# Nanobody variants against the RuvB C-terminal winged helix domain

Target, RuvB C-terminal winged helix domain: MIDNRAYKLLKRIYKKGRLPLLEISQITGVDEAKQPSSITSALKREKFISIWDTDKVIDELGDREWGGYAITLEGRAYVEKRRRETRNFWVPYSITTLVALLSLVTSIAEHWGTIMSWFAS

Starting nanobody, numbered sequentially along the chain: QVQLAESGGGLVQPGGSLRLSCSASGGSLSKYAVGWYRQAPGKQRELVASIYSGSTGYTNYADSVKGRFTISRDNVEKRVYLEMNNLKPEDTAVYYCNAFYPDEDYWGQGTQVTVSS

A model of the two together, with the target as the first chain:
């Protein structure tokens, strides 16, 4: 389980599949190249994001440029599960609220004629 | 295993200039985000300047050194430099090179910079 701030960052990465370090730093308010924020650390600890290196080879050893972070299959599954859990919580609540509102409207309609007859005289 | 070496420190008069250099043995600095940190006696280590991995070249500076210090990366020599201009006595500290990549965090042993008349 991750907190809402980490989930917000994870959703941003989910949307694009990956994000550059500069953009992640702007979201977290911490220079991620200096040290990872608590948010980024939590996502790495849960294995929801992984290191993303660009296709650009930058030295003779074959190292690639560190671009930022990418979402993992586990991270995608987590976002999709949490969206389903949010929907599954609110859909029954919405149905109950609509039924309650319909019942209220029906009750008012059934009694409105009686209530209004009191004033007609 | 990467080992970092700093060089270019020394004694300089106020208003003077120094150029610090950071190099790596056992690898290269190209994939790392590289930062220069400093620590004066009795104070906590603070970030002075950083430069992102590769050719993007994004840099960040502490407010106290903006306009006076410049961090740069030399792809040919595979070094990272800190050019320090208009040095002040409060810049006196041990300066450390840091190379950062997730799960890899390397520090040099430091180089002394002393600004004194």
């Amino acid at each position: 389980m991750i907190d809402n701030r980490a989930y917000k960052l994870l959703k941003r990465i989910y949307k694009k599949g990956r994000l550059p370090l500069l953009e992640i730093s702007q979201i977290t308010g911490v220079d991620e190249a200096k040290q990872p924020s608590s948010i980024t650390s939590a996502l790495k600890r849960e294995k929801f994001i992984s290191i993303w290196d660009t296709d650009k080879v930058i030295d003779e050893l074959g190292d690639r440029e560190w671009g930022g972070y990418a979402i993992t299959l586990e991270g995608r599954a987590y976002v999709e599960k949490r969206r389903r859990e949010t929907r599954n919580f609110w859909v029954p609540y919405s149905i109950t609220t609509l039924v309650a509102l319909l019942s209220l409207v029906t009750s008012i309609a059934e009694h409105w004629g009686t209530i209004m007859s009191w004033f007609a005289s | 295993q990467v080992q970092l070496a700093e060089s270019g420190g020394g004694l300089v008069q106020p208003g003077g200039s120094l150029r610090l250099s950071c190099s790596a043995s056992g690898g290269s600095l190209s994939k790392y985000a590289v930062g220069w940190y400093r620590q004066a006696p009795g104070k906590q280590r603070e970030l002075v300047a950083s430069i992102y991995s590769g050719s993007t070249g994004y840099t960040n500076y502490a407010d106290s050194v903006k306009g006076r210090f410049t961090i740069s990366r030399d792809n040919v020599e595979k070094r990272v430099y800190l050019e320090m201009n208009n040095l002040k006595p409060e810049d006196t500290a041990v300066y450390y090179c840091n190379a950062f990549y997730p799960d890899e965090d390397y520090w040099g042993q430091g180089t002394q910079v002393t600004v004194s008349s």

Structures and outcomes alike are computed, not measured: each effect comes from comparing the interface scores a structure prediction model gives to two designs.

## 1. p.Tyr58Asp/p.Asp103Glu

This variant makes two replacements in the starting nanobody, the first incumbent. Tyr58, in CDR2, gives up a large aromatic ring for a short acidic chain. Asp103, in CDR3, keeps its negative charge and gains length. The model does not settle on a trustworthy docking for the incumbent, so the old contacts of both residues are unknown.

The predicted outcome of p.Tyr58Asp/p.Asp103Glu is no real change in binding to the target, and the incumbent stays. In the new model, Asp58 holds no lasting contact with the target, and Glu103 only grazes the target's Lys16. Such sparse contact probably gives either replacement little to act through.

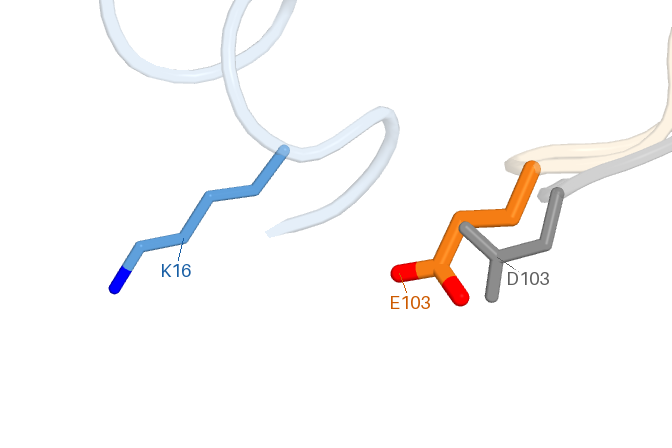
Close-up of p.Asp103Glu near target Lys16, with the old side chain gray, the new one orange and the target residue blue; the old binder is laid onto the new pose. Each close-up shows one of several predicted models, with close polar atoms joined by dashes; only those that persist from model to model count as bonds in the text.

## 2. p.Ser30Arg

Ser30 sits in CDR1. The replacement trades a small, neutral, polar side chain for a long, positively charged one. What Ser30 touches in the incumbent cannot be said, because its docking remains uncertain.

If we introduce p.Ser30Arg, what we will see, according to the model, is looser binding. The incumbent stays. The variant's own docking is no more dependable, so the contacts offer no explanation.

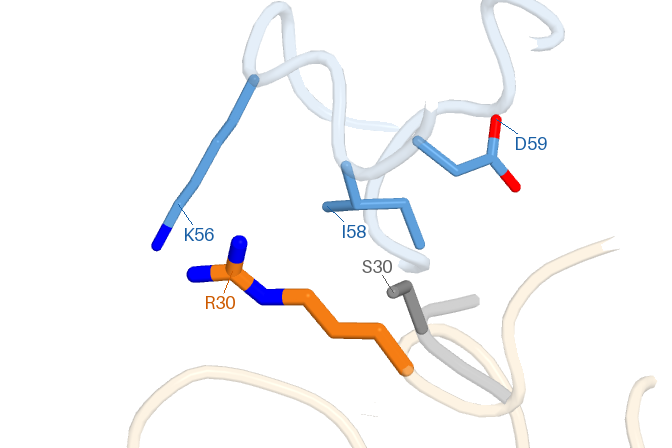
Close-up of p.Ser30Arg with target residues Lys56, Ile58 and Asp59.

## 3. p.Gly54Ser

Gly54 lies in CDR2 and has no side chain. Serine adds a small hydroxyl-bearing one and makes the backbone less flexible. Again, no reliable contacts are known for the old residue.

The p.Gly54Ser variant is thought to leave this binder less able to bind the target, so the incumbent keeps glycine here. No dependable contacts appear for Ser54 either. Lost flexibility in the loop is one possible reason, though the model cannot confirm it.

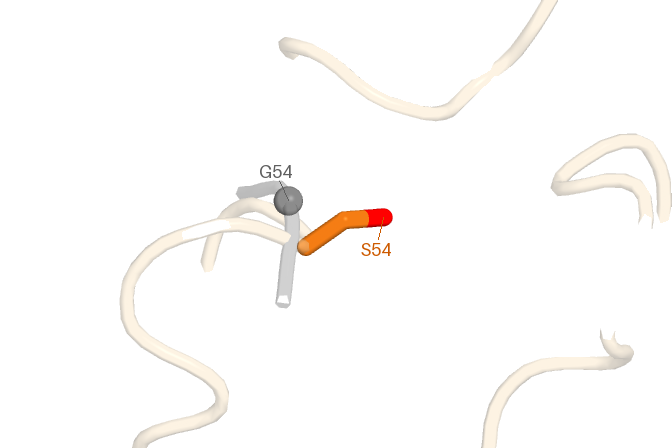
Close-up of p.Gly54Ser, with the old binder laid onto the new pose and no target residue close enough to be drawn.

## 4. p.Ser53Tyr

Next door in CDR2, Ser53 is replaced by tyrosine, which keeps a hydroxyl but puts it on a bulky aromatic ring. The incumbent's docking is still too uncertain to show what Ser53 does.

The predicted outcome of p.Ser53Tyr is a loss of binding to the target, and the incumbent stands. Tyr53 has no trustworthy placement against the target. The added bulk may suit this position poorly, but that is inferred from size alone.

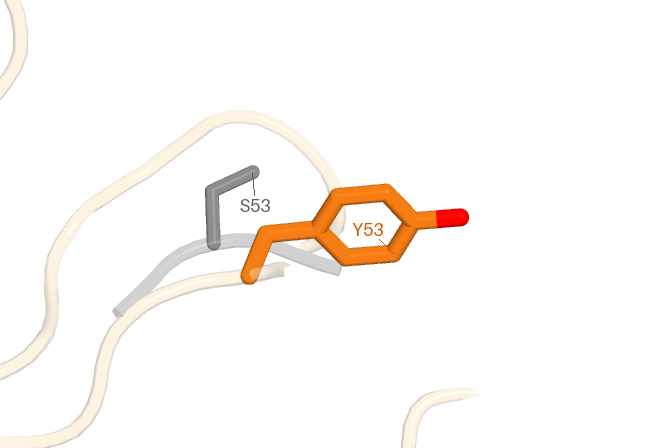
Close-up of p.Ser53Tyr, with the old binder laid onto the new pose and no target residue close enough to be drawn.

## 5. p.Ala33Gly

Ala33 of the binder is in CDR1. Replacing it with glycine removes its single methyl group and frees the backbone. The old residue's contacts are, once more, unresolved.

If we introduce p.Ala33Gly, what we will see is predicted to be looser binding, so alanine remains in the incumbent. The new model gives no firm contacts. Glycine's missing side chain and looser backbone may both count against it.

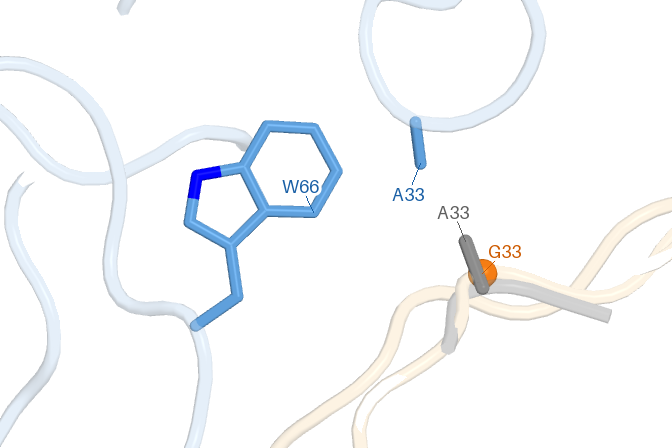
Close-up of p.Ala33Gly with target residues Ala33 and Trp66.

## 6. p.Gly27Glu/p.Pro102His

Two loops change together. In CDR1, Gly27 gains an acidic side chain. In CDR3, the rigid Pro102 gives way to histidine, a polar aromatic residue. Neither old residue has a contact that can be trusted.

The p.Gly27Glu/p.Pro102His variant is thought to leave this binder less able to bind the target, and neither replacement is carried forward. The docking remains unresolved, and nothing here separates one effect from the other.

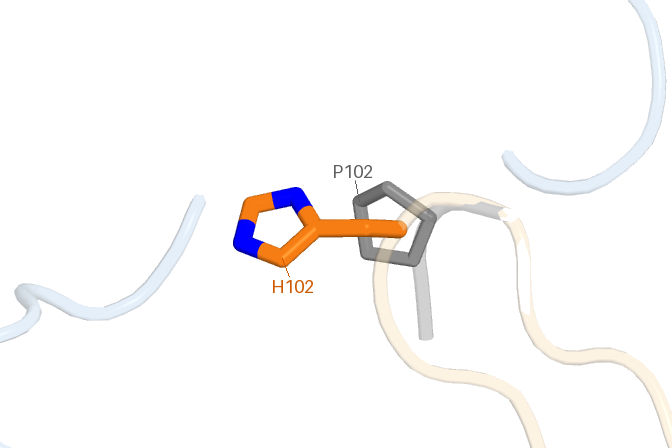
Close-up of p.Pro102His, with the old binder laid onto the new pose and no target residue close enough to be drawn.

## 7. p.Gly27Arg/p.Gly54Arg

Here two glycines, one in CDR1 and one in CDR2, both become arginine. The binder gains two long side chains and two positive charges. The incumbent still offers no dependable contacts at either place.

The predicted outcome of p.Gly27Arg/p.Gly54Arg is a loss of binding to the target, and both glycines stay. The new arginines have no reliable partners in the model, so the reason is open, as is each one's share of the loss.

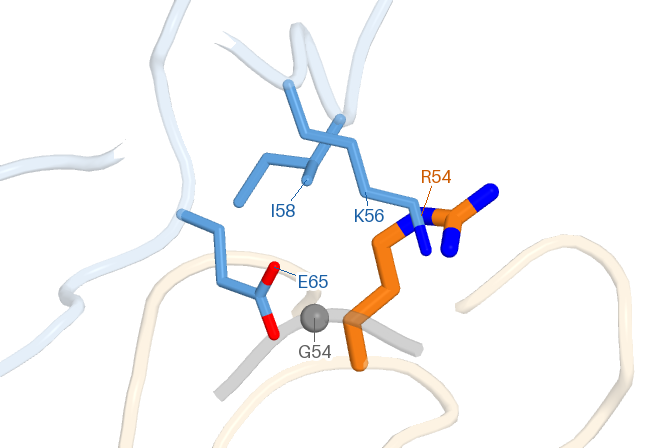
Close-up of p.Gly54Arg with target residues Lys56, Ile58 and Glu65.

## 8. p.Ala33Ser

This variant returns to position 33 in CDR1. Serine is only slightly larger than alanine, but its hydroxyl can form hydrogen bonds. The incumbent's alanine has no contact that can be named with confidence.

If we introduce p.Ala33Ser, what we will see, on the model's prediction, is tighter binding. This variant becomes the incumbent. Ser33 now rests against the target's Ala33, and its side chain hydrogen-bonds to that residue's backbone. The added hydroxyl is a likely reason for the gain.

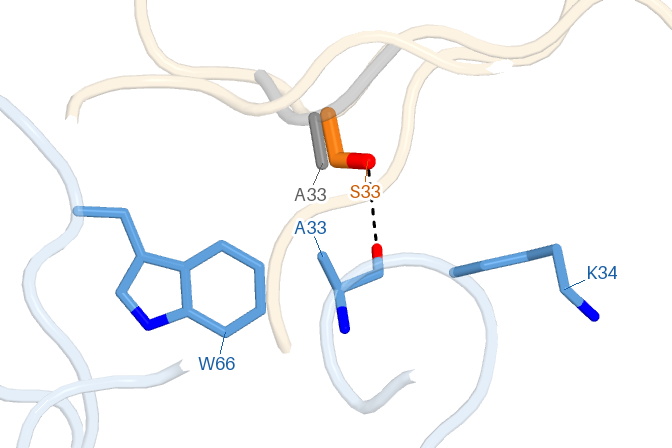
Close-up of p.Ala33Ser with target residues Ala33, Lys34 and Trp66.

## 9. p.Ser53Thr/p.Gly54Leu

Both replacements are in CDR2. In the incumbent, the side chain of Ser53 hydrogen-bonds to the backbone of the target's Trp66, while Gly54 comes only marginally near Glu65. Threonine keeps the hydroxyl and adds a methyl group; leucine brings a greasy side chain where there was none.

The p.Ser53Thr/p.Gly54Leu variant is thought to leave this binder less able to bind the target, and the incumbent stays. Thr53 lies against Trp66 but no longer shows the hydrogen bond, and Leu54 makes only slight contact with Ile58 and Glu65. The missing hydrogen bond may contribute, though the two replacements cannot be told apart.

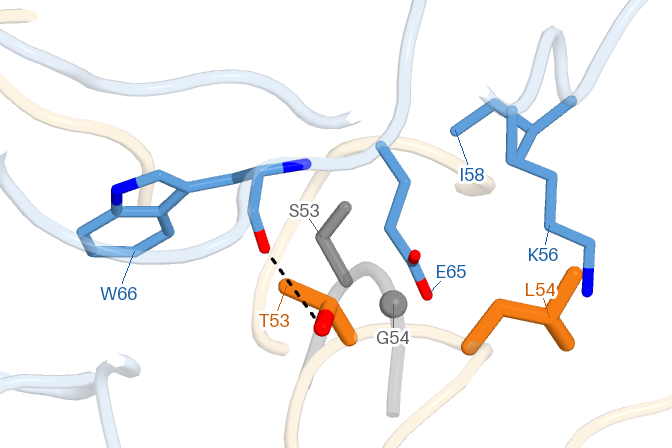
Close-up of p.Ser53Thr/p.Gly54Leu with target residues Lys56, Ile58, Glu65 and Trp66.

## 10. p.Asp103Ser

Asp103, in CDR3, forms a salt bridge with the target's Lys44 in the incumbent. Serine is of similar size and still polar, but carries no charge.

The predicted outcome of p.Asp103Ser is a loss of binding to the target, so aspartate remains. Ser103 has little more than a passing contact with Lys44. A neutral side chain cannot form a salt bridge, which probably explains the result.

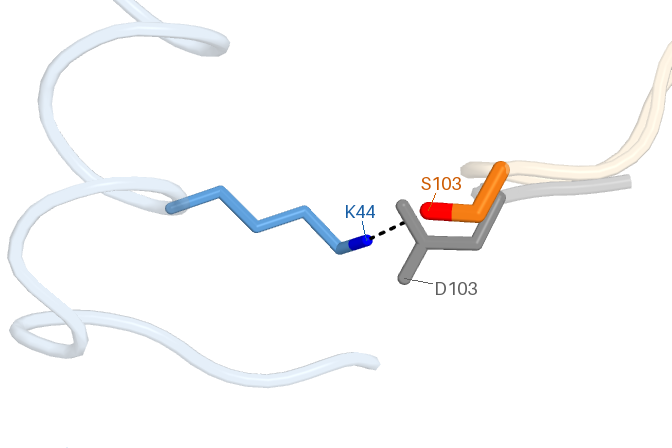
Close-up of p.Asp103Ser with target residue Lys44.

## 11. p.Ser28Tyr/p.Pro102Trp

Two aromatic residues enter together. Ser28, in CDR1, hydrogen-bonds to the target's Asp59. Pro102, in CDR3, sits against Ile51, Trp66 and Tyr69.

If we introduce p.Ser28Tyr/p.Pro102Trp, what we will see is, by prediction, tighter binding, and the pair joins p.Ala33Ser in a new incumbent. Tyr28 covers Asp59, Glu60 and Leu61 and hydrogen-bonds to Glu60. Trp102 lies against Lys44, Ser50, Ile51 and Tyr69, while its backbone hydrogen-bonds to Lys44. Binder Ser33 also gains contact with Trp66. The broader aromatic surface is a likely source of the gain, which the two replacements must share.

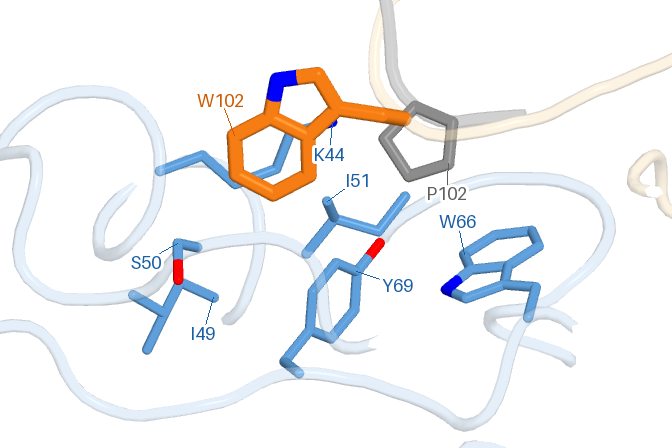
Close-up of p.Pro102Trp with target residues Lys44, Ile49, Ser50, Ile51, Trp66 and Tyr69.

## 12. p.Tyr28His/p.Ser33Tyr

Both changes are in CDR1. Tyr28 covers Asp59, Glu60 and Leu61 and hydrogen-bonds to Glu60. Ser33 sits against the target's Ala33 and Trp66; its side chain hydrogen-bonds to the backbone of Ala33, and its own backbone to Lys34. Histidine is a smaller ring than tyrosine, and tyrosine is far bulkier than serine.

The p.Tyr28His/p.Ser33Tyr variant is thought to leave this binder much less able to bind the target. The incumbent is kept. The model loses its confident docking altogether. Crowding by Tyr33 where a small residue fitted is one plausible cause, but the share due to His28 is unknown.

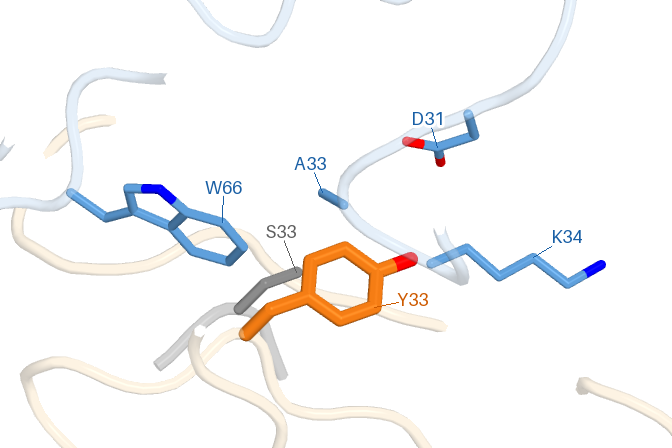
Close-up of p.Ser33Tyr with target residues Asp31, Ala33, Lys34 and Trp66.

## 13. p.Tyr101Phe

Tyr101, in CDR3, lies against the target's Ile51, Asp53 and Trp66 and hydrogen-bonds to Asp53. Phenylalanine preserves the ring and removes only the hydroxyl.

The predicted outcome of p.Tyr101Phe is a large loss of binding to the target, and tyrosine stays. No dependable docking survives. Since the hydroxyl is all that changes, the lost hydrogen bond to Asp53 is the likeliest reason.

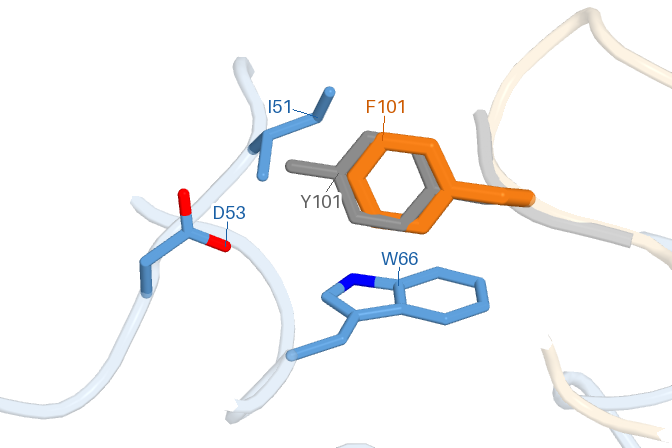
Close-up of p.Tyr101Phe with target residues Ile51, Asp53 and Trp66.

## 14. p.Tyr58His/p.Phe100Tyr

Tyr58, in CDR2, rests on the target's Leu22 and becomes histidine, a smaller and more polar ring. Phe100, in CDR3, lies across Ala33, Lys34, Pro36 and Trp66; tyrosine adds a hydroxyl to that ring.

If we introduce p.Tyr58His/p.Phe100Tyr, what we will see, the model predicts, is tighter binding. Both replacements pass into the new incumbent. Yet His58 still rests on Leu22, and Tyr100 touches the same four residues as before. The listed contacts therefore do not explain the gain or show which replacement matters more.

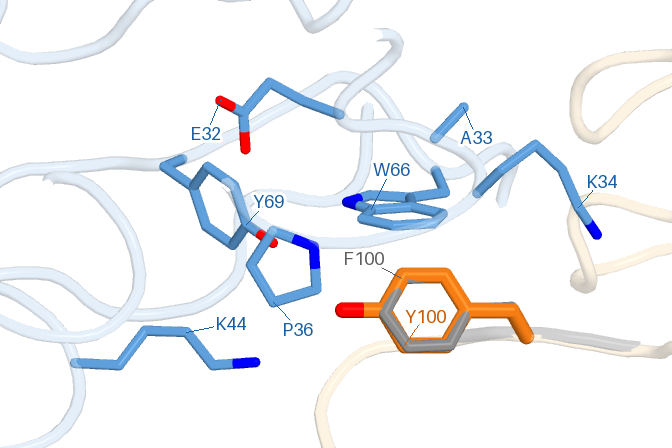
Close-up of p.Phe100Tyr with target residues Glu32, Ala33, Lys34, Pro36, Lys44, Trp66 and Tyr69.

## 15. p.Thr56Tyr/p.Trp102Met

Thr56, in CDR2, has only light contact with the target's Lys56 and Glu65. Trp102, in CDR3, lies against Lys44, Ser50, Ile51 and Tyr69, and its backbone hydrogen-bonds to Lys44. The variant places a large ring at 56 and exchanges the ring at 102 for methionine's flexible, unringed chain.

The p.Thr56Tyr/p.Trp102Met variant is thought to leave this binder far less able to bind the target. The incumbent remains, and the confident docking is gone. Losing tryptophan's broad aromatic surface may be a main cause, but Tyr56 arrived with it and cannot be cleared.

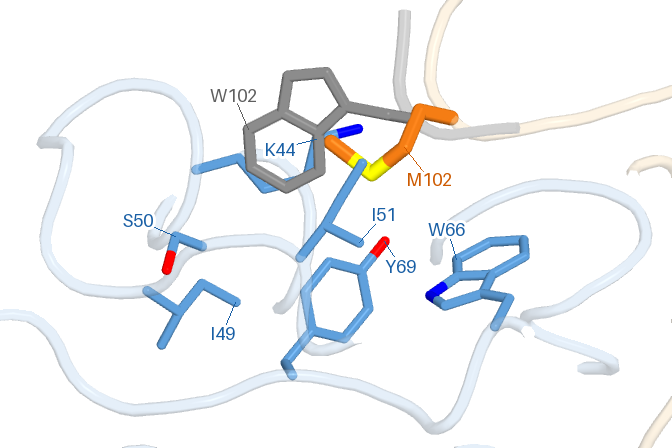
Close-up of p.Trp102Met with target residues Lys44, Ile49, Ser50, Ile51, Trp66 and Tyr69.

## 16. p.Tyr100Gln

Tyr100, in CDR3, lies across the target's Ala33, Lys34, Pro36 and Trp66. Glutamine is polar and uncharged, like tyrosine's hydroxyl end, but has no ring.

The predicted outcome of p.Tyr100Gln is a large loss of binding to the target, and the incumbent stays. Gln100 keeps only faint contact with Ala33, Lys34 and Trp66 and none with Pro36. The backbone hydrogen bond from Trp102 to Lys44 disappears too. The missing aromatic surface is the likely reason.

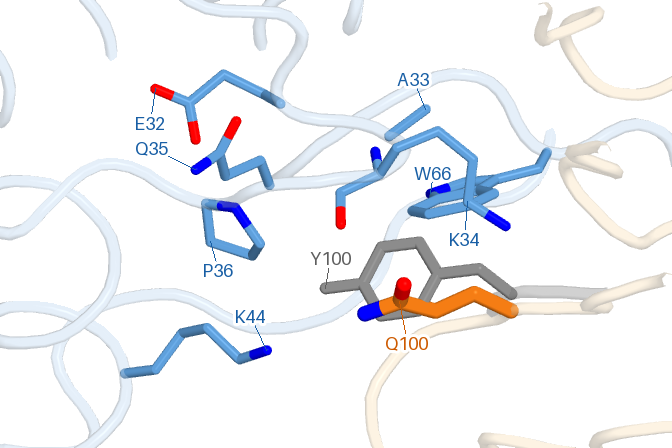
Close-up of p.Tyr100Gln with target residues Glu32, Ala33, Lys34, Gln35, Pro36, Lys44 and Trp66.

## 17. p.Tyr100Arg/p.Trp102Tyr

Two CDR3 residues change. Tyr100, with the four contacts just described, becomes a long, positively charged arginine. Trp102, which covers Lys44, Ser50, Ile51 and Tyr69 and hydrogen-bonds to Lys44 through its backbone, becomes the smaller aromatic tyrosine.

If we introduce p.Tyr100Arg/p.Trp102Tyr, what we will see is predicted to be much looser binding. Neither is adopted, and no reliable docking remains. Arginine, like glutamine, lacks the ring that covered this patch, which may account for part of the loss; the effect of Tyr102 cannot be separated.

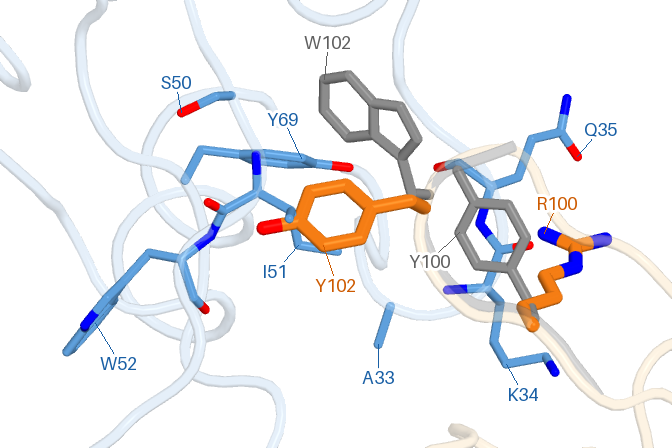
Close-up of p.Trp102Tyr/p.Tyr100Arg, laid onto the earlier design's pose, with target residues Ala33, Lys34, Gln35, Ser50, Ile51, Trp52 and Tyr69.

## Final design

The overall best is the variant from trial 14, which carries p.Ser28Tyr, p.Ala33Ser, p.Tyr58His, p.Phe100Tyr and p.Pro102Trp. It is predicted to bind far better than the starting nanobody, through an interface modelled with moderate confidence.

Final nanobody: QVQLAESGGGLVQPGGSLRLSCSASGGYLSKYSVGWYRQAPGKQRELVASIYSGSTGHTNYADSVKGRFTISRDNVEKRVYLEMNNLKPEDTAVYYCNAYYWDEDYWGQGTQVTVSS

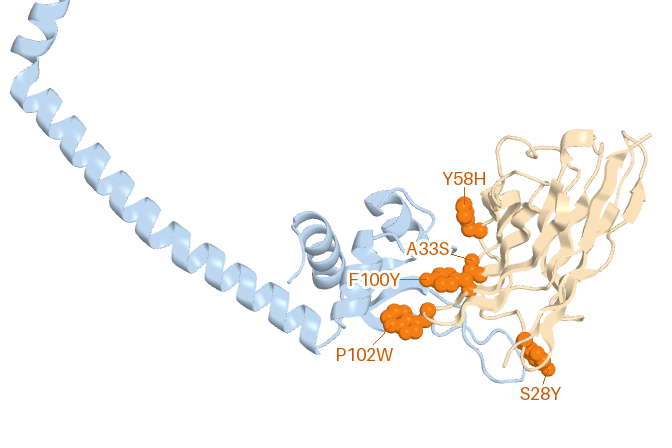
The whole final complex, with the target pale blue, the binder pale orange and the side chains that differ from the start shown as orange spheres.

## What this target wants from a binder

The predictions favor an aromatic CDR3. Position 100 wants a ring over the target's Ala33, Lys34, Pro36 and Trp66: glutamine alone is predicted to be costly, and arginine fails in a pair. Position 101 wants tyrosine specifically, ring and hydroxyl together, beside Asp53. Position 102 appears to favor tryptophan near Lys44, Ser50, Ile51 and Tyr69, though every change there came with another.

In CDR1, position 33 favors serine, small but able to hydrogen-bond to the backbone of the target's Ala33. Glycine is predicted to be worse, and tyrosine fails alongside another change. Tyrosine at 28 suits the stretch from Asp59 to Leu61, with its credit still shared. Arginine at 30 is best avoided.

In CDR2, the predictions favor keeping Ser53, near the backbone of Trp66, and Gly54; every replacement tried at either is predicted to weaken binding, alone or in a pair. Histidine at 58 is acceptable against Leu22, but its own benefit is unproven.

Charge needs more caution. Removing the acid at 103 was predicted to hurt when it paired with Lys44, yet that salt bridge is not among the final design's contacts. Elsewhere, Lys78 of the binder pairs with the target's Glu60, and Tyr52 and Asn60 hydrogen-bond to Asp31. None of those three binder residues was varied, so their importance remains an expectation.